Biochemist: The target is a thioesterase from Pseudomonadota: MEAIQDAISSIDTLQHMGLEILEANDNRLHIRMPKEGNTNHLGGVYAGAIFTLAEFPFGMMYVAKIGLSEMVPVVGEMTIRYLAPASGDLFVDIQVSDDEWDQIVQGTREKGKLKLEREIEVKDADGNVNSIIKATYFSLMLPK

The starting binder is a nanobody: EVQLVESGGGLVQAGGSLRLSCVASGIGSLSPVMAWYRQPPGNERDWVATIDSGAPEVADSVKGRFTVSRDNAKNTLYLQMNSLEPEDTATYYCWDVLKRIWGQGTLVTVSS

Folding the sequences together gives this model.
């Protein structure tokens, strides 16, 4: 998944966050966001950084797996619930099976516009859920 | 109502360069995901490039020669075309992915 590493490095905001890729392949993107560099004015973790950490990984996985020549991903709606103060590093772990990728590709081809819903948990170093994101994406066929 | 307007096409000799522009008219903005297509004379429309909020992708046939970019402050999508070949002759269209609208097209003719 060098493509994901390159994409993160090419985006100023993501590069500033100091993200550490723990695992990246077609089926998993596991990322640590350090608290340092992502603090709010009170010394906790900035809520916008938590949202960003949860937001960007799925779209990058989609593009790395499927490309942008036939179909594209777009974010439709994202709602975040901040459940606890964040006092340390935060983690996101997005997993997509081969069957799920196949369903996305075939469903998009069949329907032209496929709605994708995912629940994303942002966790602390102890594995406790810090925030939950409900995300709606769309997979859109490009015209031919 | 939003319309897309391409410009920058014309006649150029092989090996030359052109930069195409696509602007959204009125108050609307270009969508976060935009694409370039081209239709060679007498042929079907072909995908050329897509740009989203991350990294762009271009068709294999133009990789290394064409670059897609955007300037959000000017609400403009660009296609930089270098090392043009006669096979690049086509009407070039931009496509707004979210609004699902085409531009009117701009003709590029590459002569030998």

Where do they meet?

Structural biologist: Numbering each chain sequentially, the binder's CDR2 lies against the target's Gly67 and Leu68 loop, beside a helix carrying Met60 and Val63. CDR1 and CDR3 reach target strand residues Val72, Val74 and Leu140, while the framework holds the target's Leu68, Ser69, Pro143 and Lys144. All structures and binding effects here are computed, not measured.

Biochemist: What does Asp52Asn do in the binder's CDR2?

Structural biologist: Asp52 only grazes the target's Val63 and Leu68. The modelled interface improves, making this the working design. Asn52 touches them just as lightly, so contacts don't explain the gain; a neutral amide may suit these nonpolar neighbours better than a charge.

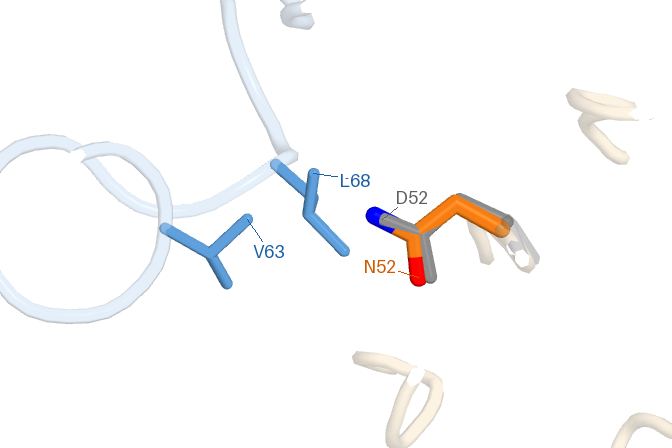
Asp52Asn near target Val63 and Leu68, with the old side chain gray, the new one orange and target residues blue. Dashes in these pictures mark polar contacts in a single prediction; the discussion ignores those that don't recur across predictions.

Biochemist: And Thr50Ile, also in CDR2?

Structural biologist: Thr50 rests against the target's Leu68 and hydrogen-bonds to its backbone. Predicted affinity decreases sharply, so threonine stays. No reliable binding arrangement emerges, though isoleucine's lack of a hydroxyl is a plausible cause.

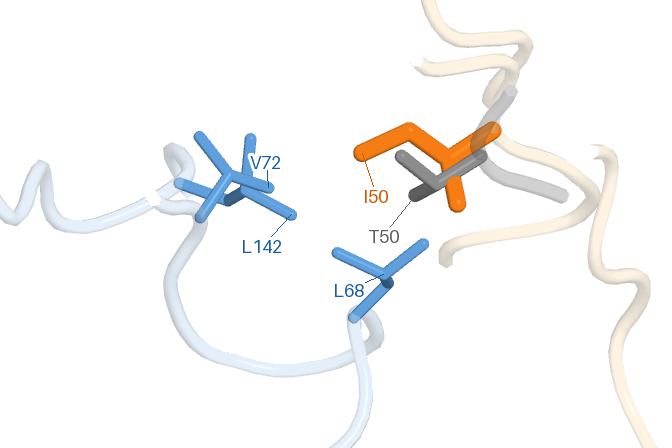
Thr50Ile with target Leu68, Val72 and Leu142.

Biochemist: What about Glu57Asp?

Structural biologist: This CDR2 glutamate also contacts the target's Leu68 and bonds to its backbone. Predicted affinity holds about level, and Glu57 is retained. Aspartate makes both interactions, so the shorter acid apparently reaches far enough.

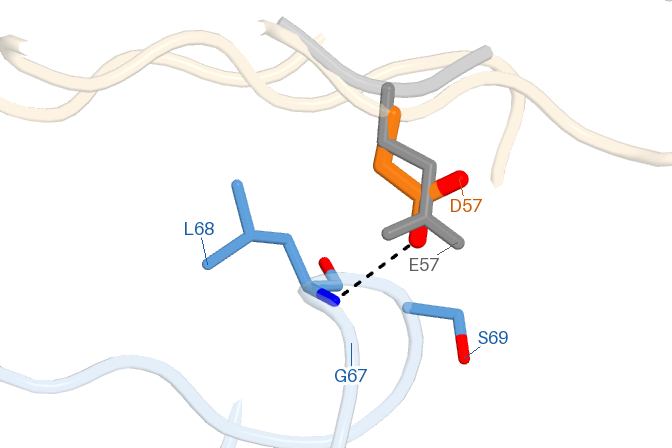
Glu57Asp with target Gly67, Leu68 and Ser69.

Biochemist: How does Arg100Thr fare in CDR3?

Structural biologist: Arg100 has no lasting contact with the target. The modelled interface is essentially unchanged, and the substitution is dropped. Threonine finds no partner either, which probably explains the indifference.

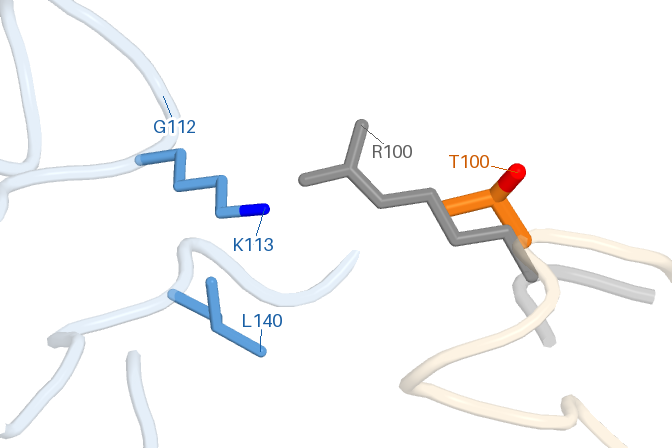
Arg100Thr with target Gly112, Lys113 and Leu140.

Biochemist: And Thr50Trp?

Structural biologist: It replaces the threonine bonded to the target's Leu68 backbone. The modelled interface deteriorates severely, leaving the working design as it was. The binder's placement becomes uncertain; tryptophan removes the hydroxyl and may also be too bulky.

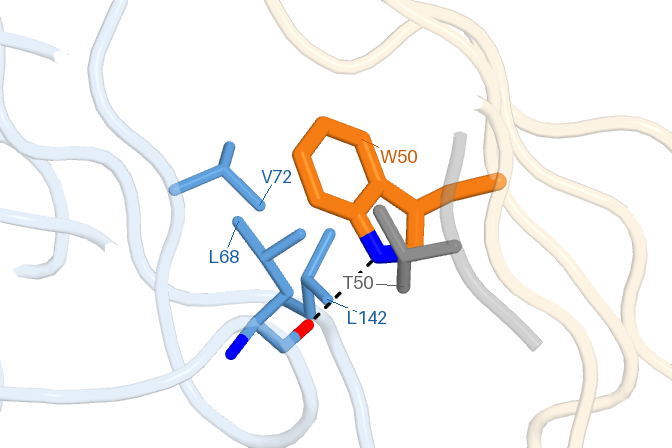
Thr50Trp with target Leu68, Val72 and Leu142.

Biochemist: What happens with Gly54Tyr in CDR2?

Structural biologist: Gly54 has no side chain and no steady hold on the target. Predicted affinity increases, and Tyr54 joins Asn52 in the working design. The ring lies against the target's Phe56, Gly59 and Met60, while Asn52 settles against Leu68. Covering that largely nonpolar patch is the likely benefit.

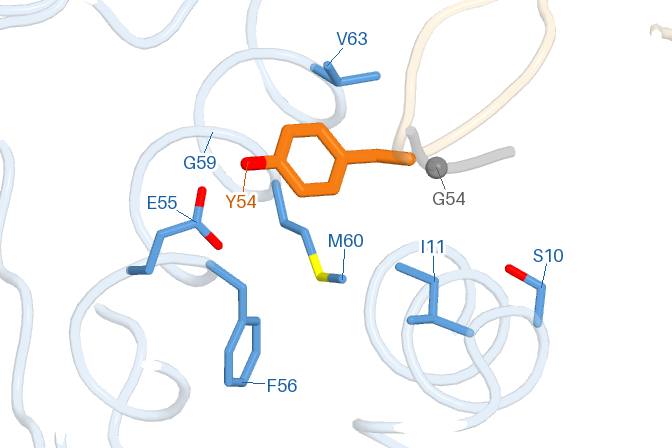
Gly54Tyr with target residues including Phe56, Gly59 and Met60.

Biochemist: With Tyr54 present, what does Thr50Ile do?

Structural biologist: Thr50 still touches and bonds to the target's Leu68. Again predicted affinity decreases steeply, and we keep threonine. This time the contacts are readable: isoleucine meets the target's Leu68, Val72 and Leu142, but the hydrogen bond disappears and Asn52 loses its packing against Leu68. Extra hydrophobic contact seems a poor trade for a backbone polar group's partner.

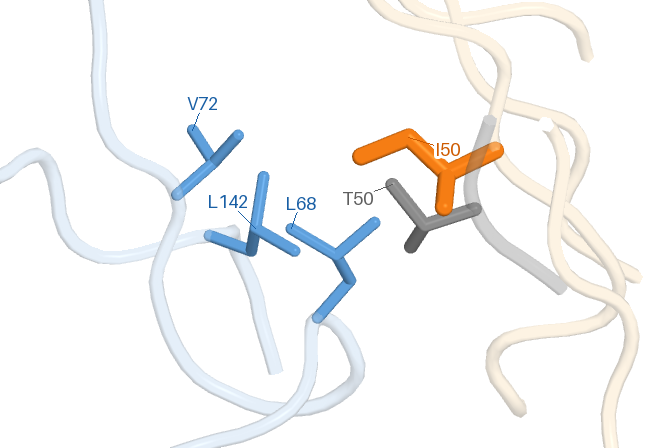
Thr50Ile in the Tyr54 background, with target Leu68, Val72 and Leu142.

Biochemist: And Pro56Thr?

Structural biologist: Pro56, in CDR2, just brushes the target's Leu68. The modelled interface improves, so Thr56 is carried forward. Its own contact is equally faint, but Tyr54 now reaches the target's Ile11 and hydrogen-bonds to the backbone of Gly59 and Met60, while Asn52 eases off Leu68. Removing proline's constraint may let the loop seat the tyrosine better.

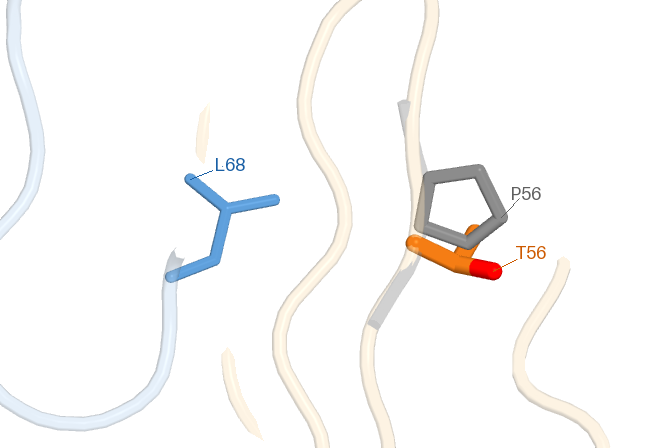
Pro56Thr beside target Leu68.

Biochemist: What does Tyr54Asp change?

Structural biologist: Tyr54 now nestles among the target's Ala7, Ile11, Met60 and Val63, besides making those backbone bonds. Predicted affinity decreases, and tyrosine stays. Aspartate only skims the target's Ile11, Gly59 and Met60, although Asn52 regains Leu68. A short, charged side chain is presumably ill suited to covering these helices.

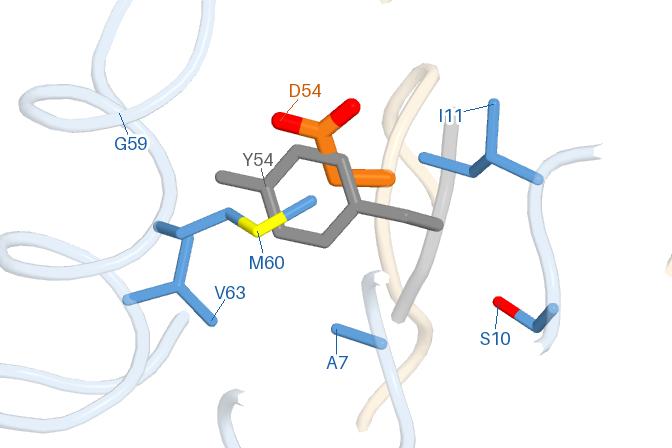
Tyr54Asp with target Ala7, Ile11, Gly59, Met60 and Val63.

Biochemist: How about Thr50Leu?

Structural biologist: The starting point is again threonine's contact and hydrogen bond with the target's Leu68. The modelled interface deteriorates greatly, so this variant is set aside. Leucine touches the target's Leu68, Val72 and Leu142 without that bond. Asn52 gains Leu68, while Tyr54 gives up Ile11 and its backbone bonds for the target's Glu55 and Phe56. Isoleucine, tryptophan and leucine all lack the hydroxyl, which points to a common cause.

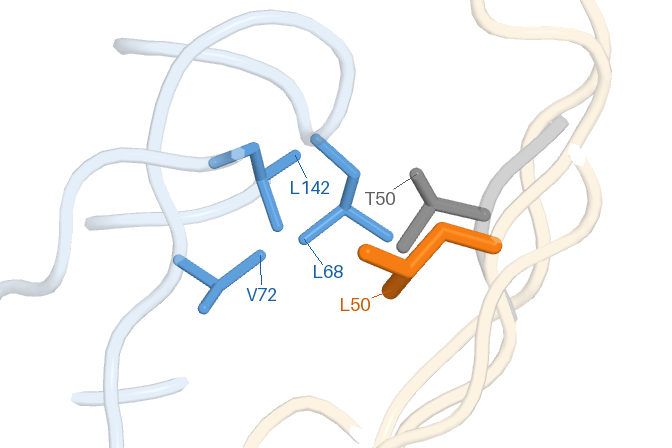
Thr50Leu with target Leu68, Val72 and Leu142.

Biochemist: And Tyr54Lys?

Structural biologist: It removes the ring lodged between the target's Ile11 and Met60. Predicted affinity decreases, so the working design stands. Lysine forms a salt bridge with the target's Glu55 and runs along Ile11, Phe56, Gly59 and Met60. The binder's Arg45 also bonds to the target's Lys144 backbone, and Asn52 meets Leu68. Apparently these additions cannot replace tyrosine's ring and backbone bonds.

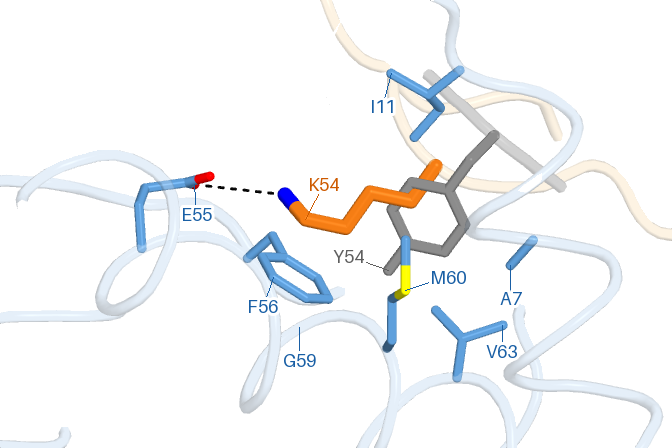
Tyr54Lys with target residues including Ile11, Glu55, Phe56 and Met60.

Biochemist: What of Tyr54Arg?

Structural biologist: The same tyrosine goes, with its hold on the target's two helices. The modelled interface deteriorates, and Tyr54 remains. Arginine pairs with the target's Glu55 and contacts Ile11 and Met60, while Asn52 leans on Leu68. Like aspartate and lysine, it misses Ala7, Val63 and the backbone bonds, suggesting that fit matters more here than charge.

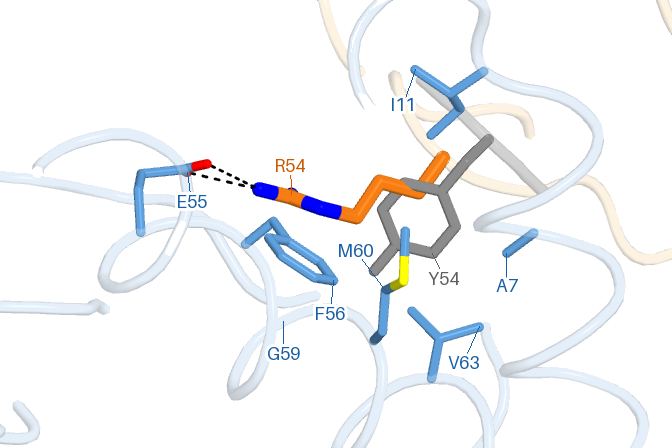
Tyr54Arg with target residues including Ile11, Glu55 and Met60.

Biochemist: What does Ala55Trp do next door?

Structural biologist: The binder's Ala55 is only in glancing contact with the target's Val63 and Leu68. Predicted affinity decreases, so alanine is kept. Tryptophan spreads over the target's Ala3, Ile4, Ala7, Met60 and Val63, and Asn52 gains Leu68, but Tyr54 loses Val63 and its backbone bonds. The two rings probably compete for the same surface.

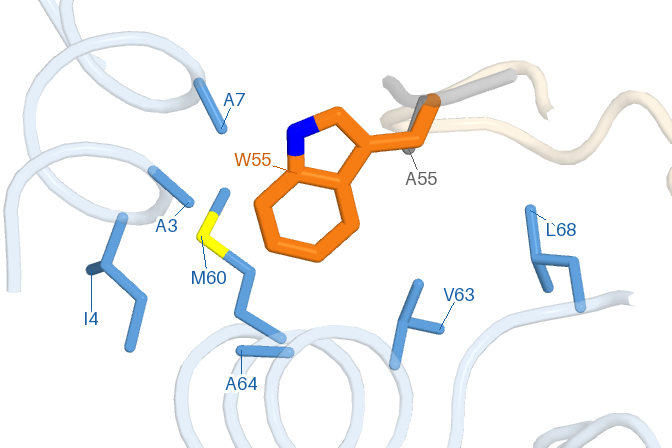
Ala55Trp with target Ala3, Ile4, Ala7, Met60 and Val63.

Biochemist: And Asn52Asp, restoring the original residue?

Structural biologist: Asn52 sits at the fringe of the target's Val63 and Leu68. With aspartate the modelled interface deteriorates, and we retain asparagine. Asp52 and Glu57 both press against Leu68, but Tyr54 shifts toward the target's Glu55 and Phe56, losing Val63 and its backbone bonds. Both comparisons at this position favor the neutral residue, here perhaps because it helps position Tyr54.

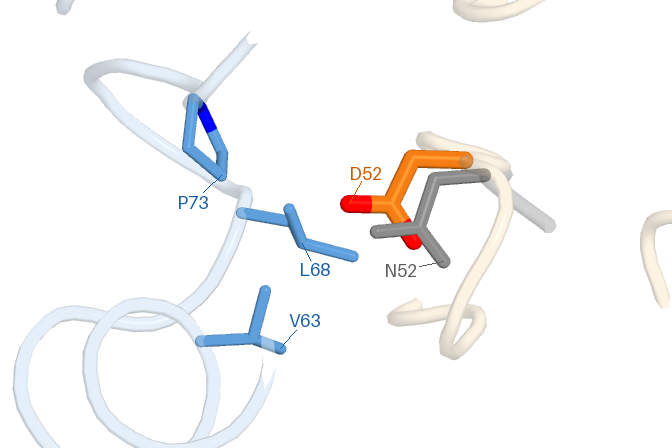
Asn52Asp with target Val63, Leu68 and Pro73.

Biochemist: How does Thr56Lys compare?

Structural biologist: Thr56 makes only marginal contact with the target's Leu68. Predicted affinity scarcely moves, and threonine stays. Lysine is just as peripheral, consistent with the earlier gain coming from losing proline rather than from anything particular to threonine.

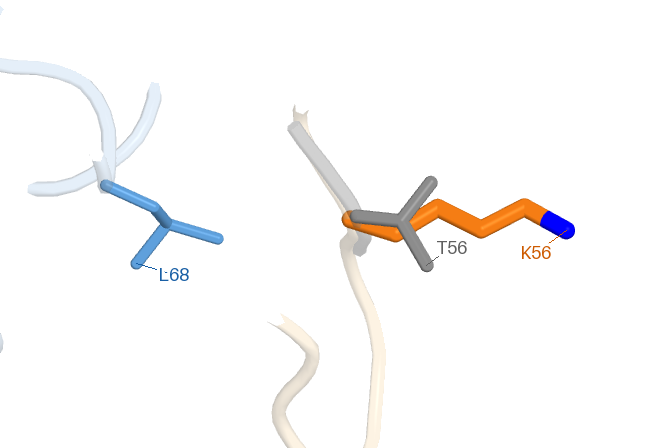
Thr56Lys beside target Leu68.

Biochemist: And Trp95Tyr in CDR3?

Structural biologist: Trp95 lies against the target's Pro143. The modelled interface stays much the same, so the working design keeps tryptophan. Tyrosine preserves the contact, and either aromatic face seems adequate against the proline ring.

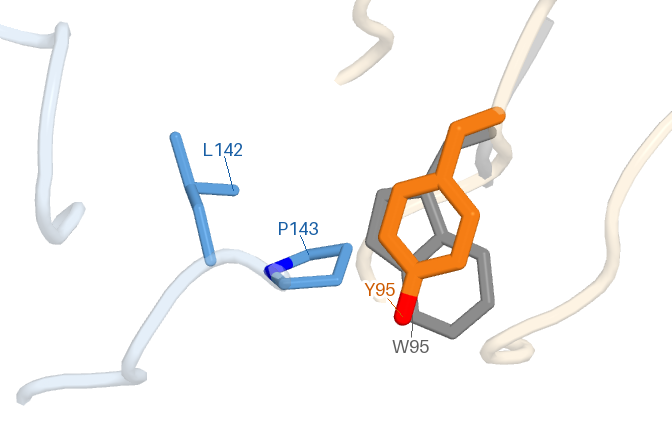
Trp95Tyr with target Leu142 and Pro143.

Biochemist: Which design comes out best overall?

Structural biologist: Asp52Asn + Gly54Tyr + Pro56Thr. Its predicted affinity is far above the starting design's, and its interface is modelled with confidence.

Its sequence is: EVQLVESGGGLVQAGGSLRLSCVASGIGSLSPVMAWYRQPPGNERDWVATINSYATEVADSVKGRFTVSRDNAKNTLYLQMNSLEPEDTATYYCWDVLKRIWGQGTLVTVSS

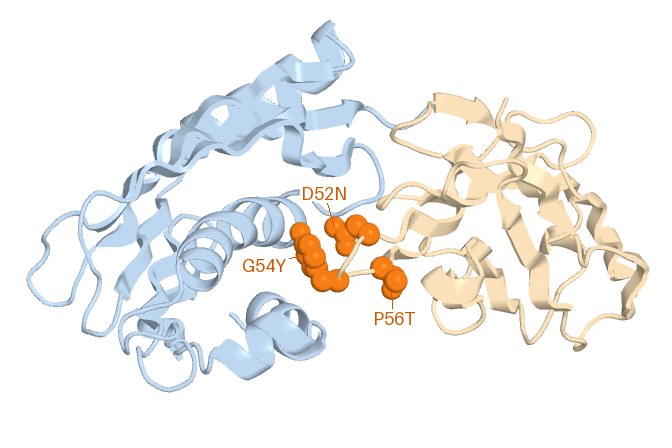
The whole final complex, with the target pale blue, the binder pale orange and side chains that differ from the start as orange spheres.

Biochemist: So what does this target want from a binder?

Structural biologist: The predictions favor Thr50 bonded to the target's Leu68 backbone, and Tyr54 covering the target's Ala7, Ile11, Met60 and Val63 while bonding to the Gly59 and Met60 backbone. Around them, the binder does best with neutral asparagine at 52, small alanine at 55, and threonine or lysine rather than proline at 56. Either acid serves at 57, either tryptophan or tyrosine at 95, and either arginine or threonine at 100.

Other binder contacts are modelled but never varied: Tyr37 and Trp102 with the target's Pro143, Arg45 and Asp46 with Lys144, Trp47 with Ser69, and Val33, Val97 and Leu98 with Val72, Leu142 and Val74 respectively.

The predictions argue against hydrophobic replacements at 50, charged residues at 54, aspartate at 52 and tryptophan at 55, even when these bring new contacts.